# Minibinder design review: translation initiation factor IF-3

The target is translation initiation factor IF-3 from the Terrabacteria group.

Target sequence: MMINDAIRAKEVLLIGNDGQQFGVKPLREALFIAQKEGLDLVMIAPTATPPVCKLLDYSKYRYEMQRKAKEAKKNQKIVELKEIRLTAVIDTHDFETKVRNGIKFLEHGDKLKISVRLPNRAPAILVQQGREVLTNFATKCALVGDPEKPIAHEGRFLSQILAPKKK

Starting binder: GPDDDDDDDDAWDAEQERREREREEREEEEFFERMFHEEFQDDIDEIHALYARGLEAEGDAQLAAFWERFEAFMRS

The two are predicted to dock like this:
Amino acid sequence: MMINDAIRAKEVLLIGNDGQQFGVKPLREALFIAQKEGLDLVMIAPTATPPVCKLLDYSKYRYEMQRKAKEAKKNQKIVELKEIRLTAVIDTHDFETKVRNGIKFLEHGDKLKISVRLPNRAPAILVQQGREVLTNFATKCALVGDPEKPIAHEGRFLSQILAPKKK
Amino acid sequence: GPDDDDDDDDAWDAEQERREREREEREEEEFFERMFHEEFQDDIDEIHALYARGLEAEGDAQLAAFWERFEAFMRS
Repeated sequence: MMINDAIRAKEVLLIGNDGQQFGVKPLREALFIAQKEGLDLVMIAPTATPPVCKLLDYSKYRYEMQRKAKEAKKNQKIVELKEIRLTAVIDTHDFETKVRNGIKFLEHGDKLKISVRLPNRAPAILVQQGREVLTNFATKCALVGDPEKPIAHEGRFLSQILAPKKK
Repeated sequence: GPDDDDDDDDAWDAEQERREREREEREEEEFFERMFHEEFQDDIDEIHALYARGLEAEGDAQLAAFWERFEAFMRS
């Protein structure tokens, strides 16, 4: 955000703090008015010629700008990536608990990364058990999500991303 | 006591949180600037066209209308 001495323009279209219109002013005069009133000169429309500037309290404006940006991002359908970690030897109770949580994430509209961490030099049967855990997890979530790609094996992790089904 | 490593871990965590907050603030400002452009750039262009044609009273009226819309936008 360009404010005060950071502004690079010869002239600005100046709006006063209370909405008074000062018209087009040389930058130095706009800065003098801001200083005299104890306010900041803030460039609210930088792509115009001359740029539109407003006299205001920048700290308050920045807070309102950030609040507005956060609210607008919330109204966008922002898909987050959640992660659930399992083990190849997970017991039935823990598995079902994690599945319920995974279903909730998918119902909310988030993507879900499910993963199994393997020990170093894991024997093939343990790798297969880990693949089975992930496959069973995805099957249990099938009403609300679908795998994006086959199970990946990267280093010590087997993983898969489930995408939420569209409503 | 059992806190031998905790101060270094806390400082690292605090610095990472600070860096992440700064990144988020930058992204929020950039997002707001894009929102402003999409919502108001046509208004701003019209205002400047009026002043360039010497239609200062019309420019003043549109600038006031723009500011009222902007204040409502910020409150929504």

All structures and effects on binding described here are computed predictions, not measurements.

## The binder's C-terminus and two helices

The first variant combines H37N and S76F. H37 only grazes target T47, while the terminal S76 hydrogen-bonds to target K68 through both backbone and side chain. Set against the starting design, predicted affinity comes out behind. N37 keeps its faint contact, but F76 loses the hydrogen bonds and merely brushes target K68 and E71. That loss is the likelier cause, though neither substitution is tested alone.

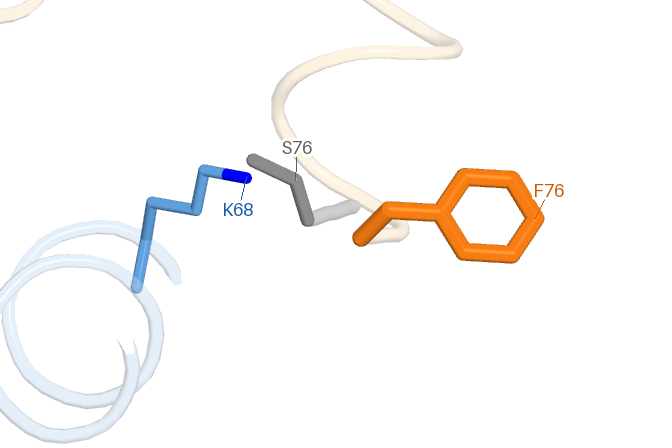
S76F beside target K68, with the old side chain in gray, the new one in orange and target residues in blue. Each close-up shows one of several predicted models, with close polar atoms joined by dashes; the text follows the consensus of the predictions, so the two can differ.

E33Q and F36K come next. E33 has no lasting contact, and F36 rests on target I44 and A45. This binder is a far weaker predicted hit than the incumbent, the best design so far. It cannot be placed reliably on the target. A charged lysine facing a nonpolar patch is a plausible reason, although E33Q may contribute.

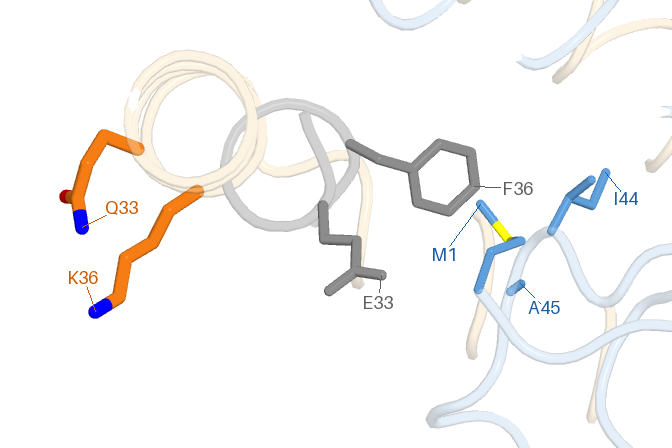
F36K and E33Q laid onto the earlier design's pose, with target M1, I44 and A45.

A64I and F70Y alter the second helix, where A64 skims target Q21 and F70 lies against target Y61. The pair is estimated to diminish binding. I64 reaches Q21 more fully, but Y70 hardly meets Y61, and binder F36 and I44 both lose target A45. Either added bulk or the new hydroxyl could be unsettling the fit.

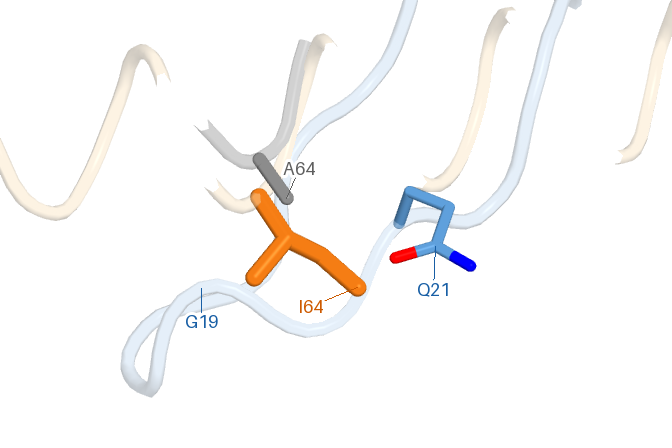
A64I with target G19 and Q21.

E28Y replaces a first-helix glutamate that leans on target K70. Its predicted affinity comes out ahead, and Y28 is carried forward in the new incumbent. The tyrosine spans target A69, K70 and K73, while binder H48 loses its contact with target T49. Lysines have long hydrocarbon stems, and a flat ring probably covers these and the alanine better than glutamate does.

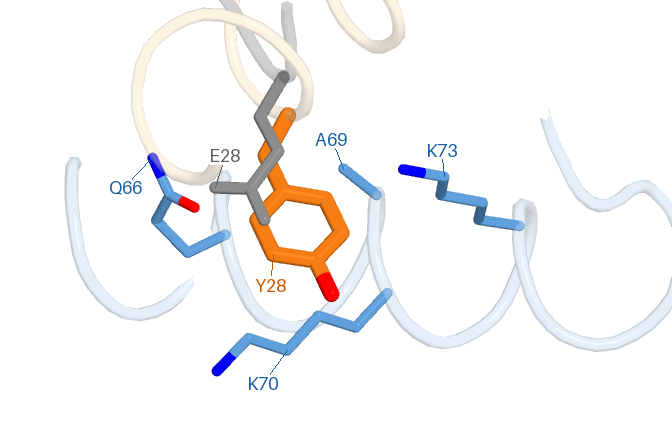
E28Y with target Q66, A69, K70 and K73, the old binder laid onto the new pose.

F70L removes the ring that meets target Y61. The result is a far weaker predicted hit. Leucine only brushes target I44, and binder M74 takes up Y61 while losing target K68. Hydrophobicity alone seems insufficient here: the site probably needs phenylalanine's reach and flat shape.

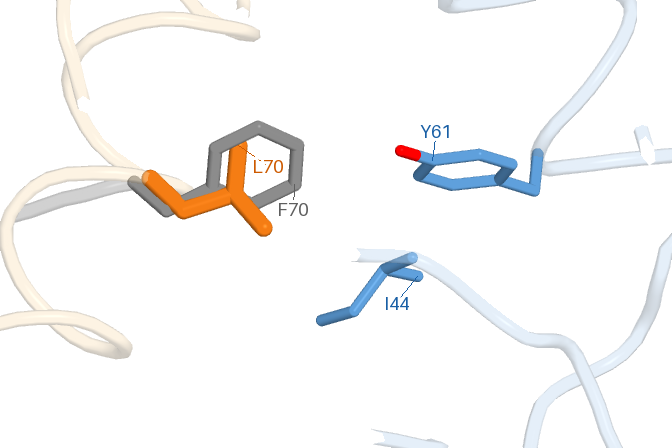
F70L with target I44 and Y61.

## The first helix and the target's lysine-rich helix

Y28W is paired with Q41F. Y28 covers target A69, K70 and K73, and Q41 lightly touches target T47. Modelled binding falls sharply, and no dependable pose emerges. Both substitutions add aromatic bulk, but this variant cannot separate their effects.

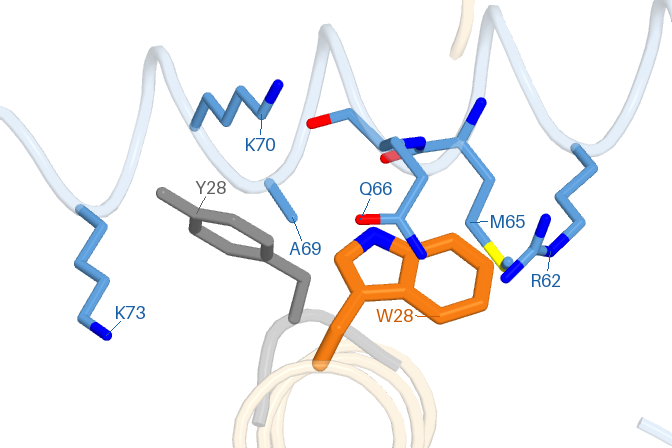
Y28W laid onto the earlier design's pose, with target R62, M65, Q66, A69, K70 and K73.

E25F replaces the salt-bridge partner of target R62. Predicted affinity comes out about even, so the incumbent stays. F25 lies along target R62, M65 and Q66, and binder W67 gains target I15. The added packing apparently offsets the lost charge pair.

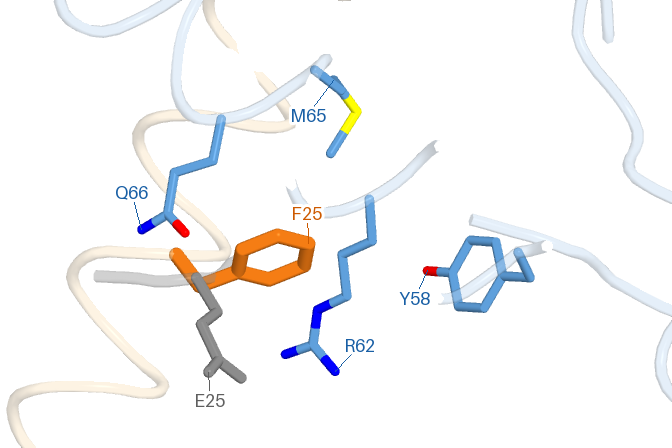
E25F with target Y58, R62, M65 and Q66, the old binder laid onto the new pose.

E20D and E27R change two acidic residues, of which E20 makes no steady contact and E27 grazes target K73. This binder is a far weaker predicted hit. D20 remains clear of the target, R27 just reaches target E80, and binder M74 loses target K68. These small shifts do not explain so large a drop. Arginine may be unwelcome near the target's lysines, or aspartate may weaken the binder's helix.

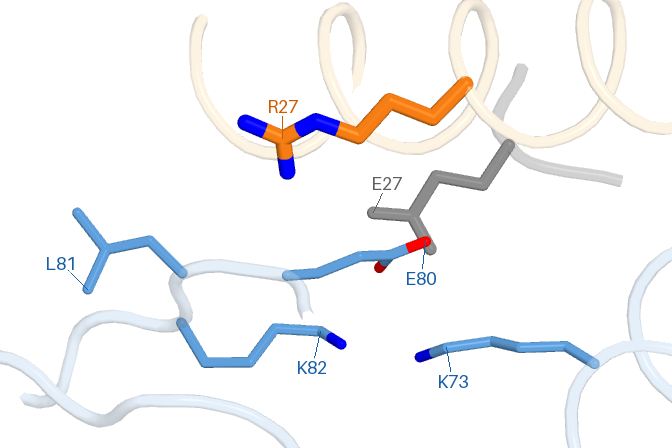
E27R with target K73, E80, L81 and K82.

## The target's proline loop and the region around K68

H48T shortens a histidine that sits on target P50 and hydrogen-bonds to its backbone. Estimated binding is essentially unchanged, and H48 stays. Threonine gives up the hydrogen bond but contacts target T49 and P50, while binder F36 picks up target I44. The histidine's bond therefore seems replaceable by modest packing.

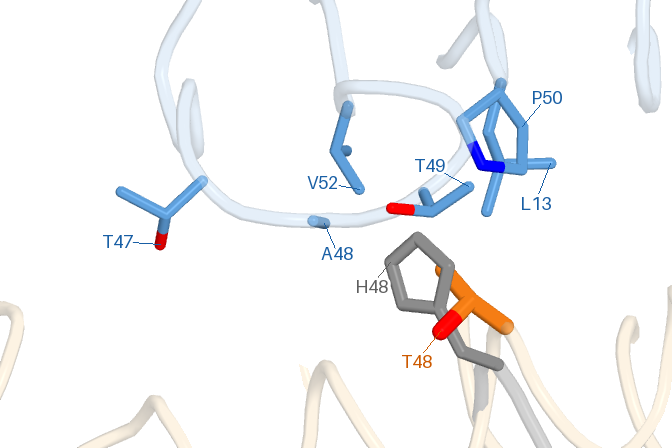
H48T with target L13, T47, A48, T49, P50 and V52.

E27T is combined with F73E. E27 skims target K73, whereas binder F73 rests against target K68 and makes a backbone hydrogen bond to it. Predicted affinity comes out far behind. T27 has no stable contact, E73 scarcely reaches K68, and the pose shifts, costing binder Y28, E29 and F31 some of their contacts. An opposite charge may be a poor replacement for a ring against the lysine's stem, though E27T could share responsibility.

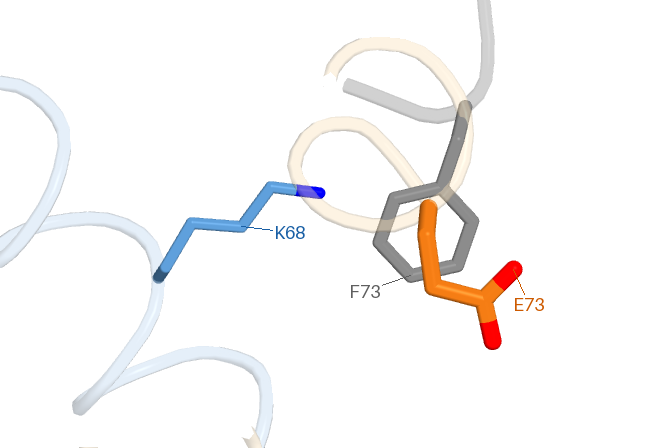
F73E with target K68.

Q41D shortens and charges the glutamine that lightly touches target T47. It is a far weaker predicted hit. D41 has no steady partner, and binder H48 moves from target P50 to T49. Binder D60 also loses its packing with target Q21, and binder M74 with target K68. Aspartate's short reach and poor helix propensity may disturb the seating, since the lost touch alone seems too slight to account for the drop.

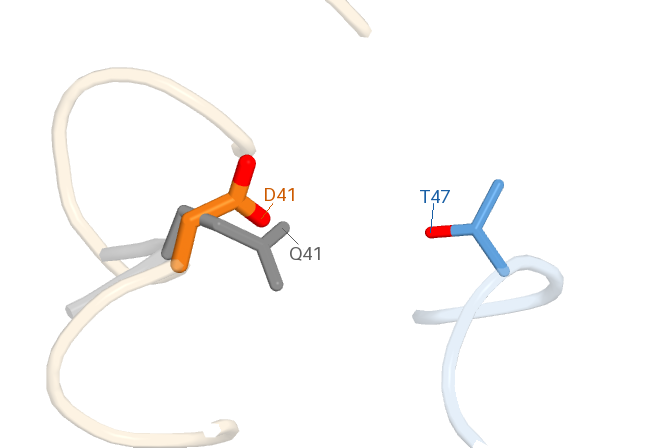
Q41D with target T47.

E17Q accompanies F73G. E17 has no regular target contact, while F73 holds target K68. Estimated binding is greatly diminished, and the complex has no trustworthy pose. Glycine removes the ring and tends to loosen helices, making it the likelier culprit. Both variants that replace F73 fare badly, although each carries a second substitution.

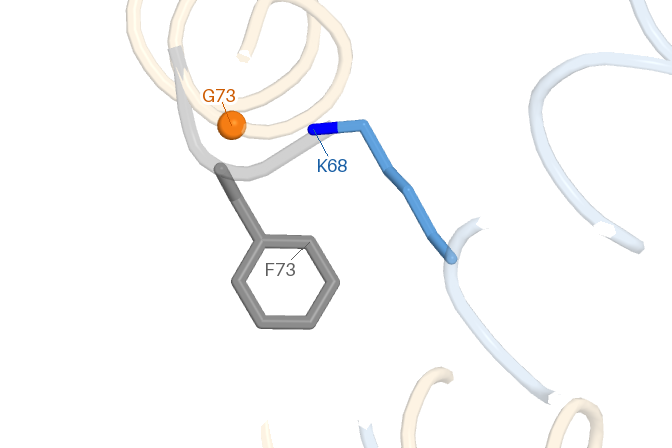
F73G with target K68.

## The target's strands and the ends of the interface

E17A and L63F change the non-contacting E17 and a leucine nestled against target L13 and I15. Predicted affinity comes out far behind. A17 stays out of contact, and F63 meets target I15 and Q21 but not L13. Binder I44, F66 and F70 lose target A45, I44 and Y61, respectively. The larger ring may prop the binder away from the surface, though its effect is not isolated.

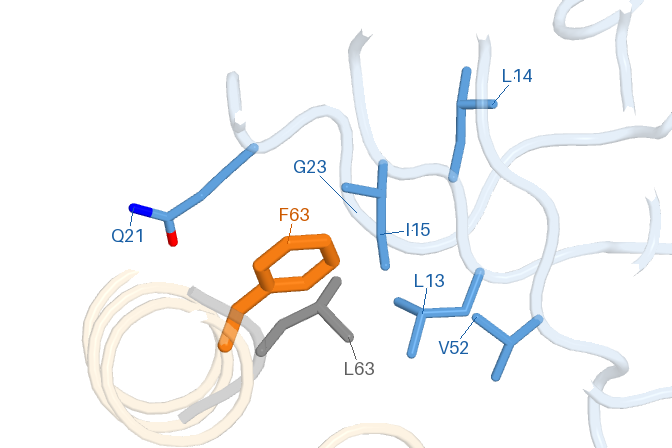
L63F with target L13, L14, I15, Q21, G23 and V52.

D9Q is paired with I44S. D9 has no lasting contact, and binder I44 lies on target A45 and V52. This binder is a weaker predicted hit. Neither new residue holds a contact, and the binder adopts a different pose. A small polar serine plausibly removes nonpolar support for the original arrangement.

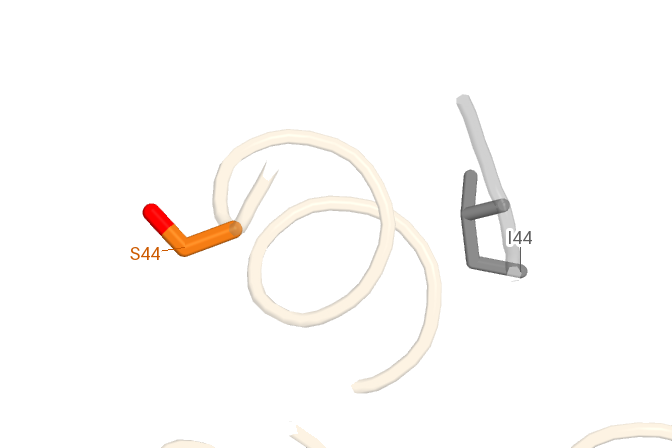
I44S with the old binder laid onto the new pose and no target residue close enough to draw.

Y28W now appears alone, replacing the tyrosine across target A69, K70 and K73. It is estimated to diminish binding. Tryptophan keeps A69 but trades both lysines for target M65, and binder E29, F32 and M35 each lose a contact. The larger ring seems to fit less well than tyrosine. Because this drop is milder than with Y28W and Q41F together, Q41F probably added to that loss.

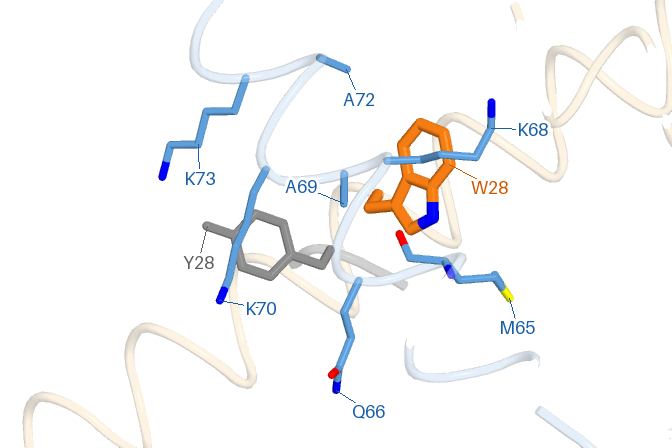
Y28W with target M65, Q66, K68, A69, K70, A72 and K73.

H48Y and W67I alter one residue on each helix. H48 contacts target P50 and hydrogen-bonds to its backbone, while W67 lies against target I44 and K54. Predicted affinity comes out ahead, and both substitutions enter the incumbent. Y48 keeps the hydrogen bond and spreads across target L13, A48, T49, P50 and V52. I67 settles on target I15 and G19, and binder F36 and F70 both gain target I44, although binder F32, M35 and I44 each lose a contact. Tyrosine may fill the hollow beside the loop while the smaller isoleucine lets its neighbors settle, but neither can be credited separately.

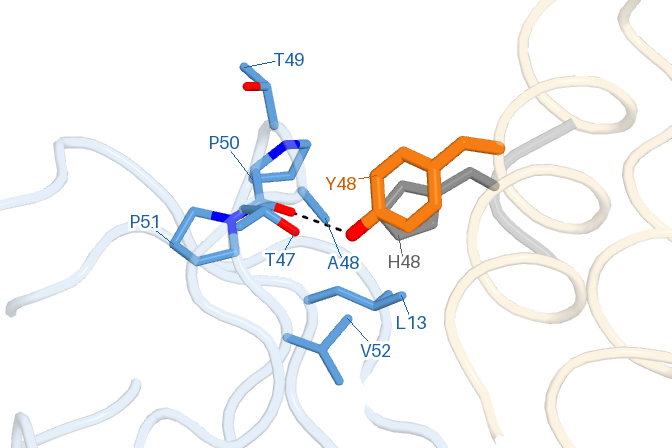
H48Y with target L13, T47, A48, T49, P50, P51 and V52.

## The binder's periphery

D60N neutralizes a residue that makes a backbone hydrogen bond to target Q21. The variant is a comparable predicted hit and is not adopted. N60 keeps the bond, which suggests that the side chain's charge matters little.

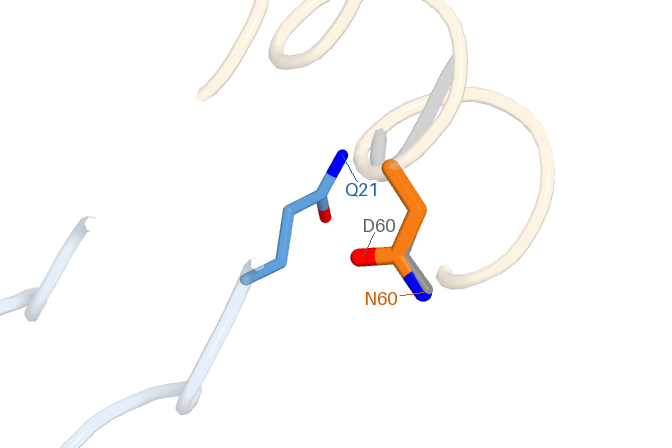
D60N with target Q21.

Q16F puts a ring at a position with no steady target contact. Estimated binding is about the same, and the incumbent stays. F16 finds no lasting partner either, which probably explains the lack of effect.

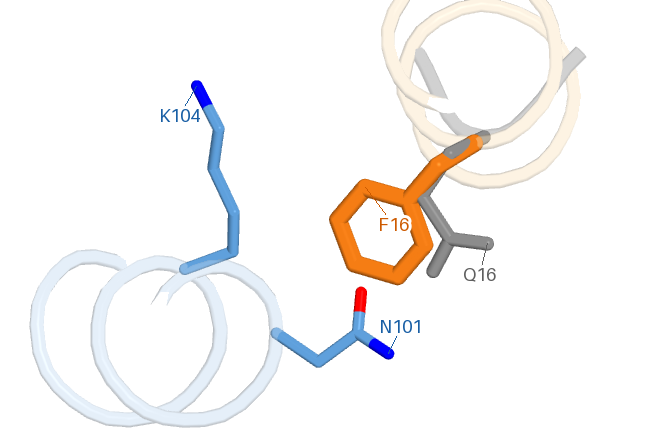
Q16F with target N101 and K104, the old binder laid onto the new pose.

## The resulting interface

The best design carries E28Y, H48Y and W67I. It is predicted to bind far better than the starting design, and its interface is modelled with confidence.

Final binder: GPDDDDDDDDAWDAEQERREREREEREYEEFFERMFHEEFQDDIDEIYALYARGLEAEGDAQLAAFIERFEAFMRS

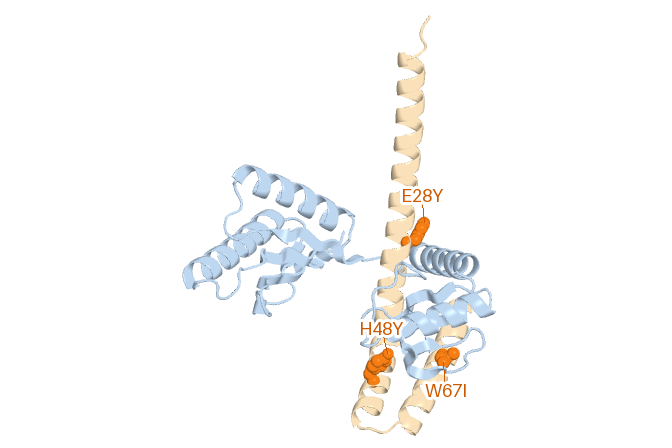
The final complex, with the target in pale blue, the binder in pale orange and side chains that differ from the start as orange spheres.

The predictions favor well-fitted aromatic and aliphatic side chains across two target surfaces. Along the target's helix, binder position 28 prefers tyrosine to glutamate or tryptophan for covering A69, K70 and K73. Binder F70 against target Y61 has direct support, and paired substitutions suggest keeping binder F73 and S76 at target K68. Binder F31, F32, M35 and M74 also line this helix but are untested.

On the target's strands and proline loop, the favored combination is binder Y48 over the surface around P50 and V52, with binder I67 against I15. Paired substitutions also point to keeping binder F36, I44 and L63 nonpolar and at their present size. Binder Q41, which hydrogen-bonds to target T47 in the final model, is best left as glutamine. Binder positions 16, 25 and 60 tolerate the replacements tried, with no predicted gain.

The predictions argue against leucine at binder position 70, tryptophan at 28 and aspartate at 41. Less directly, they discourage replacing the interface phenylalanines with charged residues or glycine, adding bulk at 41 or 63, and removing the acid at 27.